# Fitting a nanobody to a bacterial transcriptional regulator

How does a binder grip a surface made of charged side chains, exposed backbone and scattered hydrophobic groups? Burying a polar group costs it its water, so the binder has to offer something in return while also matching the shape of the surface. That is the problem posed by our largely helical site on a putative bacterial transcriptional regulator.

Here is the target: MIKCHLSRLMGERKLKIIDVARGSGVPRHMVAKLYYETAKRIDLETIDRLCRFFNCQVGDLFEYIPEKHTDKQDETNQR

Our starting design is a nanobody: QVQLQESGGGLVQAGGSLRLSCAASGNISSTYTMGWYRQAPGKEREFVAAIAWNGFTLYADSVKGRFTISRDNAKNTVYLQMNSLKPEDTAVYYCASGLGRYWGQGTQVTVSS

Here is the predicted structure of the unmutated complex.
Amino acid sequence: MIKCHLSRLMGERKLKIIDVARGSGVPRHMVAKLYYETAKRIDLETIDRLCRFFNCQVGDLFEYIPEKHTDKQDETNQR
Amino acid sequence: QVQLQESGGGLVQAGGSLRLSCAASGNISSTYTMGWYRQAPGKEREFVAAIAWNGFTLYADSVKGRFTISRDNAKNTVYLQMNSLKPEDTAVYYCASGLGRYWGQGTQVTVSS
Repeated sequence: MIKCHLSRLMGERKLKIIDVARGSGVPRHMVAKLYYETAKRIDLETIDRLCRFFNCQVGDLFEYIPEKHTDKQDETNQR
Repeated sequence: QVQLQESGGGLVQAGGSLRLSCAASGNISSTYTMGWYRQAPGKEREFVAAIAWNGFTLYADSVKGRFTISRDNAKNTVYLQMNSLKPEDTAVYYCASGLGRYWGQGTQVTVSS
């Protein structure tokens, strides 16, 4: 899964969704989707604007989290 | 690499003014959000003001109407104009990039009554 860290970065800085939208130029509805982790797609320009806002790298915004093993899932895939 | 250097701190009487400067390495000031935080002895560091790369500004309620953040992209420098200073504004002021991702060394501001 891909974890979006926007809510953590905002919480650490006590920022509101509207503050990020105004300061990054990302539409408020997209900031909200990233904040509540309901986004399924994202433009590279949105990533660029957020990285400029937080002075961060893409990996600070998004983290790949491998699924931990599930005995059923691993056994099925190996068989 | 990010380098931030504050200047302009000092001792000032209440009701006076100071202008802080933050020189940033490269074109960091024009590329990223820049801001100011402050920390009084024995207190936690608190947000003061920020200016985003697109020019949007944000202020702490305690400084609204008294402090103004601005930027000179040609000099890669961010300023904090502090007017109507109060003893409560006494602190070390830190320049920051990315709203606390990177920090300068700090400059002391002391407001005497």

All structures and outcomes here are computed rather than measured, so a change in binding means a change in how a model judges that variant's interface. Numbering runs sequentially along each chain rather than following an antibody scheme. Each mutant is made from, and compared with, the best design so far.

## 1. L99S

We begin in CDR3, where L99S is predicted to be severely damaging. The binder's Leu99 rests against the target's Arg13, Leu15 and Phe53, and its backbone hydrogen-bonds to Arg13. With serine, the model finds no reliable binding arrangement. A small polar side chain probably leaves this hydrophobic patch uncovered.

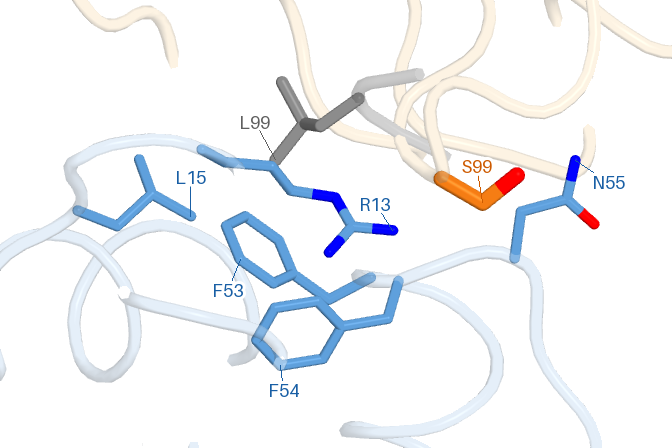
L99S near the target's Arg13, Leu15 and Phe53, with the old side chain gray, the new one orange and target residues blue. Throughout, dashed lines are the polar contacts of just the one model drawn; some don't hold up in repeat predictions, and the text doesn't count them.

## 2. N54Y

N54Y, in CDR2, is also predicted to be very damaging. The binder's Asn54 hydrogen-bonds to the backbone of the target's Arg22 and Gly23, but tyrosine keeps only the bond to Arg22. The binder's Ala52 loses its contacts, and Thr33 its bond to the target's Phe53. New interactions elsewhere, including a salt bridge from the binder's Glu44 to the target's Lys14, suggest that the bulky ring shifts the whole fit.

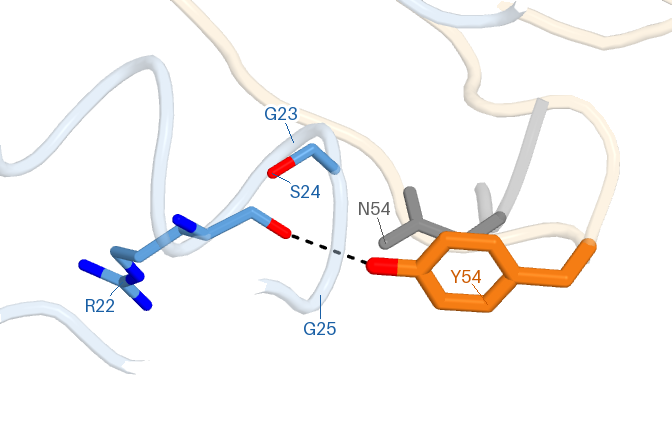
N54Y beside the target's Arg22 and Gly23.

## 3. T33I

In CDR1, T33I is predicted to be highly damaging. The binder's Thr33 makes a backbone-to-backbone hydrogen bond with the target's Arg52, and both touches the target's Phe53 and bonds to its backbone. The mutant cannot be placed with confidence. Isoleucine is branched like threonine, but it is larger and has no hydroxyl, and either difference could matter.

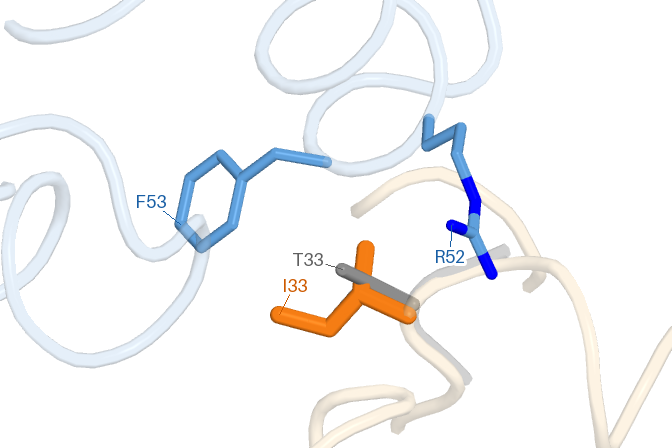
T33I with the target's Arg52 and Phe53.

## 4. N54Q

The prediction for N54Q is again severe damage. Glutamine keeps the amide of the binder's Asn54 and adds just one methylene, yet no dependable complex emerges. Together with the tyrosine result, this suggests that bonding to the target's backbone at Arg22 and Gly23 calls for a short side chain.

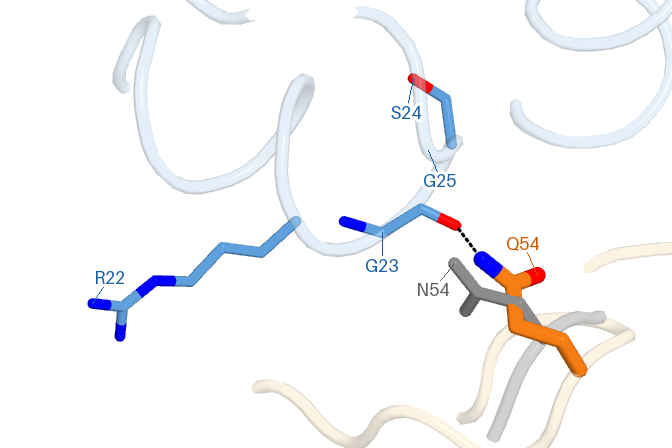
N54Q next to the target's Arg22 and Gly23.

## 5. G100K

G100K, in CDR3, is predicted to be strongly damaging. The binder's Gly100 only grazes the target's Arg13, and the lysine mutant has no trustworthy docked structure. So slight a contact does not explain the result. The loop may need glycine's flexibility, or the new positive charge may be repelled by Arg13.

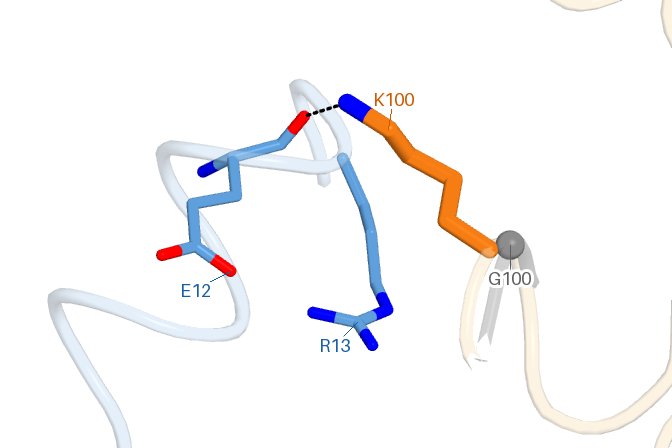
G100K near the target's Glu12 and Arg13.

## 6. Y32F

Y32F, in CDR1, is predicted to be tolerated, with essentially no change. Phenylalanine lies against the target's Arg52 and Asn55 just as the binder's Tyr32 does, so the hydroxyl seems dispensable. With nothing gained, we keep tyrosine.

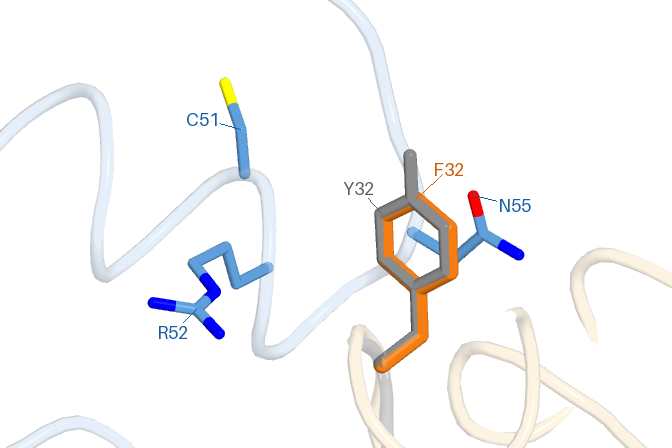
Y32F alongside the target's Arg52 and Asn55.

## 7. W53D

Back in CDR2, W53D is predicted to be very damaging. The binder's Trp53 covers the target's Ser24, Arg49 and Arg52 and hydrogen-bonds to the backbone of Gly23. Aspartate trades all that for a salt bridge to Arg52, while the binder also loses backbone hydrogen bonds at Thr33 and Gly98. A complementary charge apparently cannot replace a broad ring against these arginines.

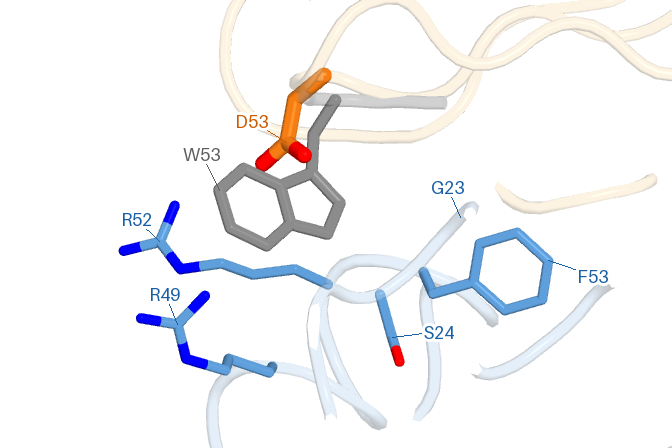
W53D among the target's Gly23, Ser24, Arg49 and Arg52.

## 8. W53F

W53F is predicted to be advantageous. Phenylalanine gives up tryptophan's hydrogen bond to the target's Gly23, but keeps the contacts with Ser24, Arg49 and Arg52 and now reaches the target's own Phe53. The backbone of the binder's Thr31 also gains a hydrogen bond to the target's Arg52. The smaller ring may sit more snugly while still offering the arginines an aromatic face. We carry this mutant forward as the best design so far.

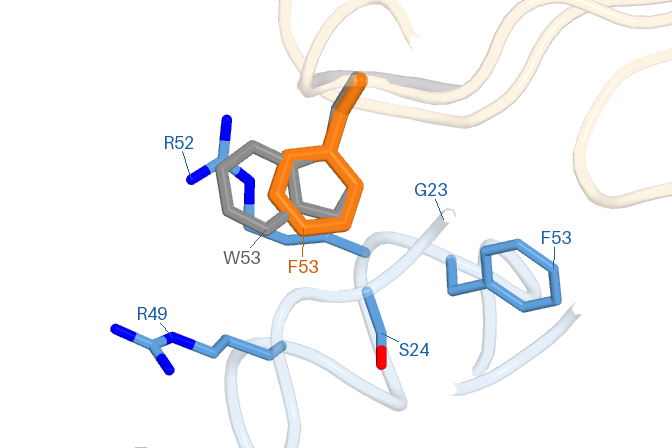
W53F with the target's Ser24, Arg49, Arg52 and Phe53.

## 9. S97A

For S97A, in CDR3, the predicted effect is severely damaging. The binder's Ser97 hydrogen-bonds to Asn55, in a loop of the target, and with alanine the model cannot settle on a complex. Since only the hydroxyl is removed, that bond is the likely explanation.

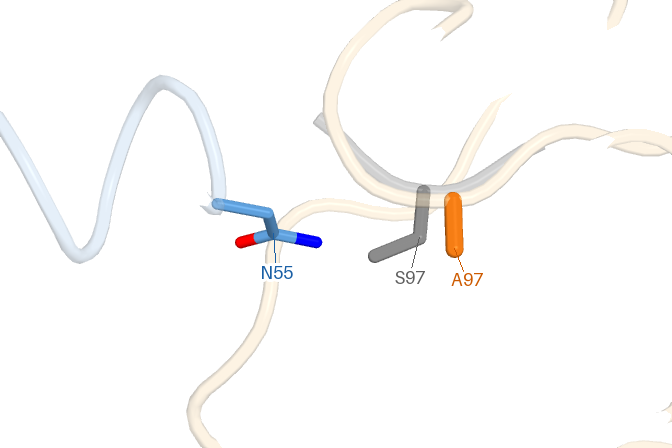
S97A beside the target's Asn55.

## 10. T33Q

T33Q is predicted to be highly damaging. Glutamine can form hydrogen bonds, yet no reliable structure preserves the hold that the binder's Thr33 has on the target's Arg52 and Phe53. As with isoleucine, the replacement may simply be too large for a position so close to the target's backbone.

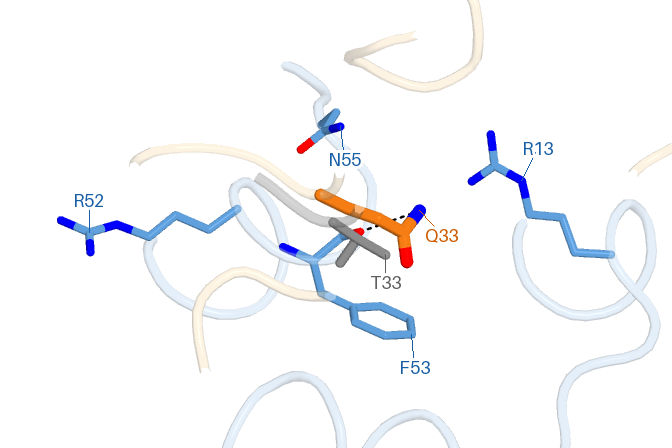
T33Q near the target's Arg52 and Phe53.

## 11. R101F

R101F, in CDR3, comes out as strongly damaging in the prediction. The binder's Arg101 forms a salt bridge with the target's Asp60 and a hydrogen bond to the backbone of Asn55. Phenylalanine loses both and instead touches the target's Leu9, Arg13, Phe54, Cys56 and Asp60. Broader contact seems a poor exchange for leaving a carboxylate without its partner.

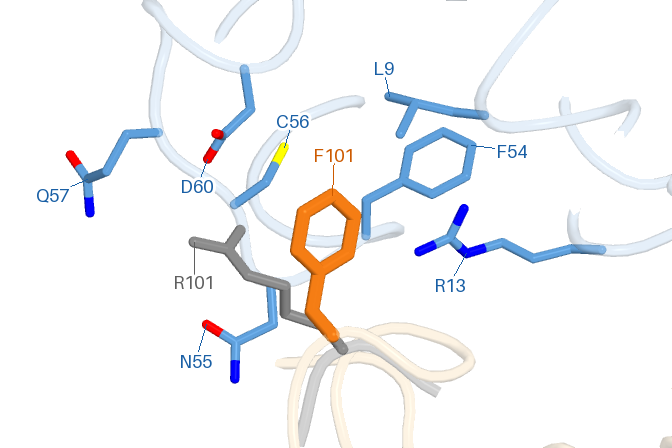
R101F among the target's Leu9, Arg13, Phe54, Cys56 and Asp60.

## 12. R101H

R101H is predicted to be damaging, though less so than phenylalanine. Histidine touches the target's Asn55 but makes neither arginine's hydrogen bond there nor its salt bridge to Asp60. It is probably too short, and too rarely charged, to stand in.

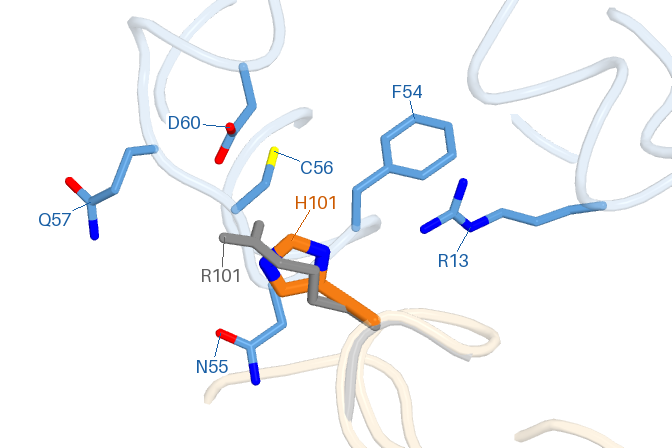
R101H with the target's Asn55 and Asp60.

## 13. Y102H

One position along, Y102H is predicted to be very damaging. The binder's Tyr102 leans against the target's Asn55, whereas histidine hydrogen-bonds to it. Meanwhile, the binder's Arg101 loses its bond to that residue's backbone. The new hydrogen bond may come at the cost of a better arrangement around Asn55.

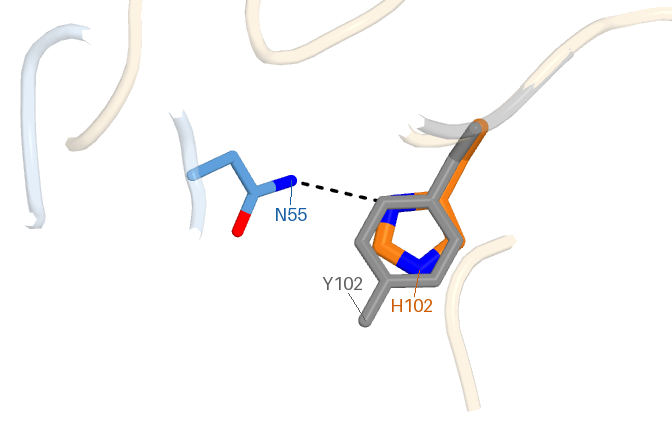
Y102H next to the target's Asn55.

## 14. Y32H

Returning to CDR1, we find Y32H predicted to be severely damaging. Histidine keeps tyrosine's contact with the target's Asn55 but loses Arg52. Farther away, the binder's Gly98 loses its bond to the target's Arg13, and Leu99 shifts from the target's Leu15 toward Phe54. The smaller, more polar ring may hold the binder less well in position.

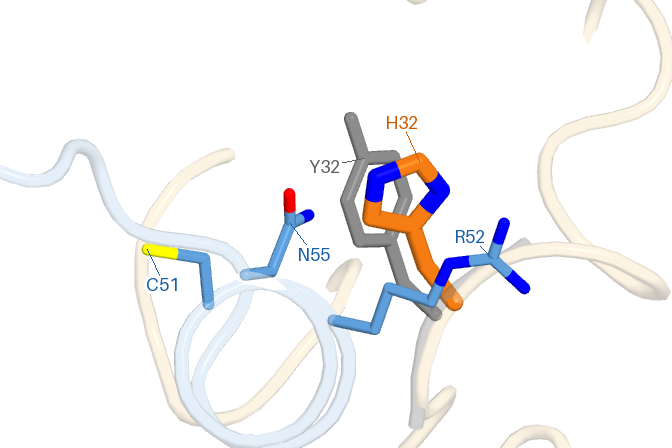
Y32H beside the target's Arg52 and Asn55.

## 15. T31N

T31N, also in CDR1, is predicted to be tolerated, leaving the design about level. The backbone of the binder's Thr31 hydrogen-bonds to the target's Arg52, while asparagine only brushes that residue. This bond therefore appears to contribute little. Threonine stays.

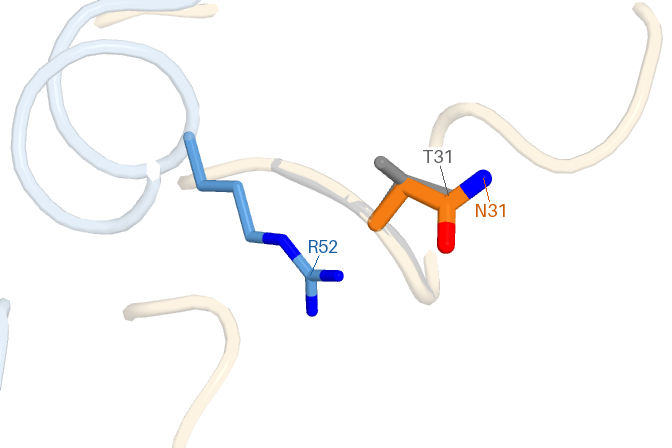
T31N near the target's Arg52.

## 16. F53L

The model predicts F53L, in CDR2, to be highly damaging. The binder's Phe53 spans the target's Ser24, Arg49, Arg52 and Phe53, but leucine yields no convincing complex. Hydrophobicity alone seems insufficient. A flat aromatic face, which tryptophan and phenylalanine share, is plausibly what suits these arginines.

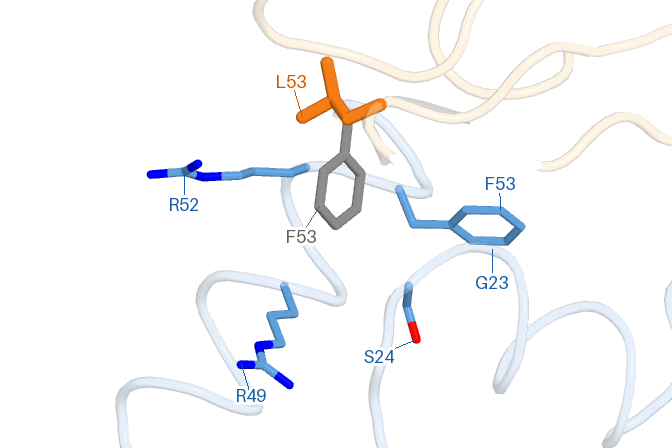
F53L among the target's Ser24, Arg49, Arg52 and Phe53.

## 17. R101Y

R101Y is predicted to be strongly damaging. Tyrosine touches and hydrogen-bonds to the target's Asp60, but arginine's salt bridge and its bond to the Asn55 backbone are gone. All the replacements tried here point to a need for a long, positively charged side chain.

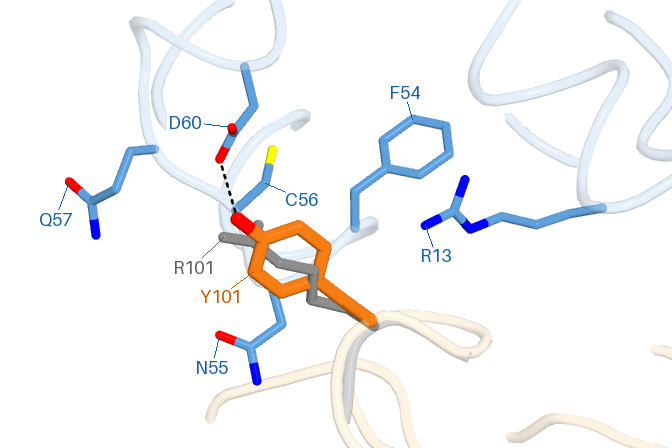
R101Y with the target's Asn55 and Asp60.

## 18. Y32S

With Y32S, the predicted damage is severe. Serine removes the ring that the binder's Tyr32 lays against the target's Arg52 and Asn55, and the binder's placement becomes uncertain. Since phenylalanine is tolerated and histidine is not, a six-membered, largely nonpolar ring appears to be what counts.

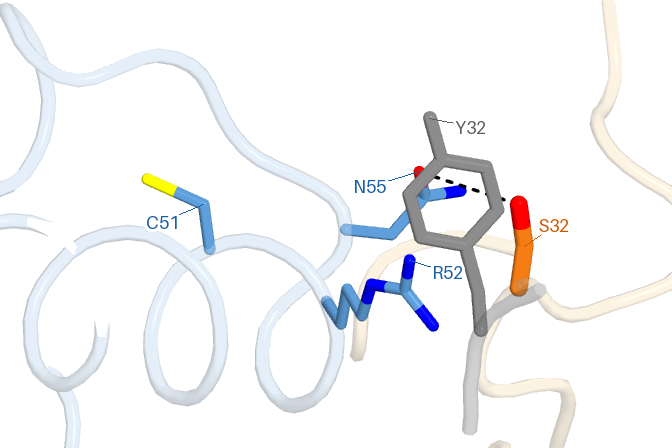
Y32S near the target's Arg52 and Asn55.

## 19. L99F

L99F, in CDR3, is predicted to be advantageous. Phenylalanine meets the same target residues as leucine, Arg13, Leu15 and Phe53, although the backbone hydrogen bond to Arg13 disappears. The contacts alone do not explain the gain, but a larger ring may cover the patch more fully, which would also fit the result with serine. We keep this mutation.

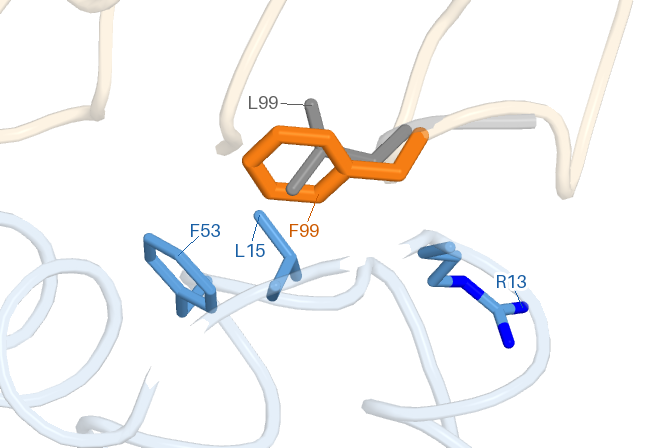
L99F against the target's Arg13, Leu15 and Phe53.

## What this target wants from a binder

The best design overall is W53F/L99F. It has a confidently modelled interface and is predicted to be far better than the starting nanobody.

Its sequence is: QVQLQESGGGLVQAGGSLRLSCAASGNISSTYTMGWYRQAPGKEREFVAAIAFNGFTLYADSVKGRFTISRDNAKNTVYLQMNSLKPEDTAVYYCASGFGRYWGQGTQVTVSS

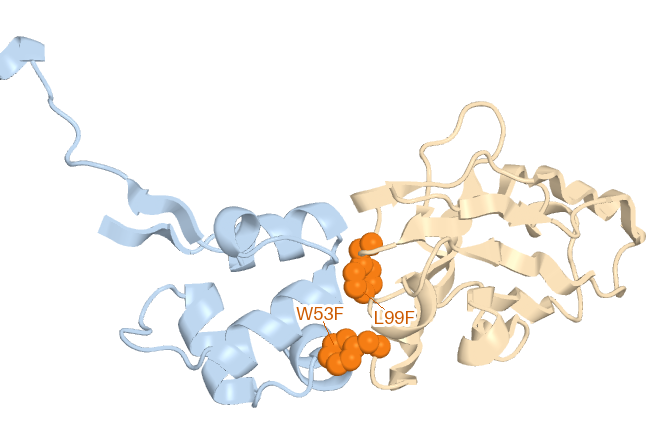
The final complex, with the target pale blue, the binder pale orange and the side chains changed from the start shown as orange spheres.

The predictions favor aromatic rings where the target presents arginines and hydrophobic surface. That means phenylalanine at binder position 53, against the target's Arg49, Arg52 and Phe53, and again at 99, against Arg13, Leu15 and the same Phe53. Position 32 takes tyrosine or phenylalanine, and position 102 prefers tyrosine to histidine.

Around those rings, the predictions favor precisely sized polar groups. The binder's Thr33 and Asn54 bond to the target's backbone, Ser97 bonds to the target's Asn55, and Arg101 pairs with the target's Asp60. Position 100 is best left as glycine on this evidence, while position 31 accepts threonine or asparagine. The binder's Ala52, Phe56, Leu58 and Gly98 also touch the target but remain untested.

The changes to avoid are enlarging the binder's side chains at 33 and 54, removing the hydroxyl at 97 or the charge at 101, and putting small or polar residues at 32, 53 or 99. A new salt bridge or hydrogen bond is no guarantee of progress: in these predictions, both advantageous mutations give up a hydrogen bond and place a phenyl ring against the target.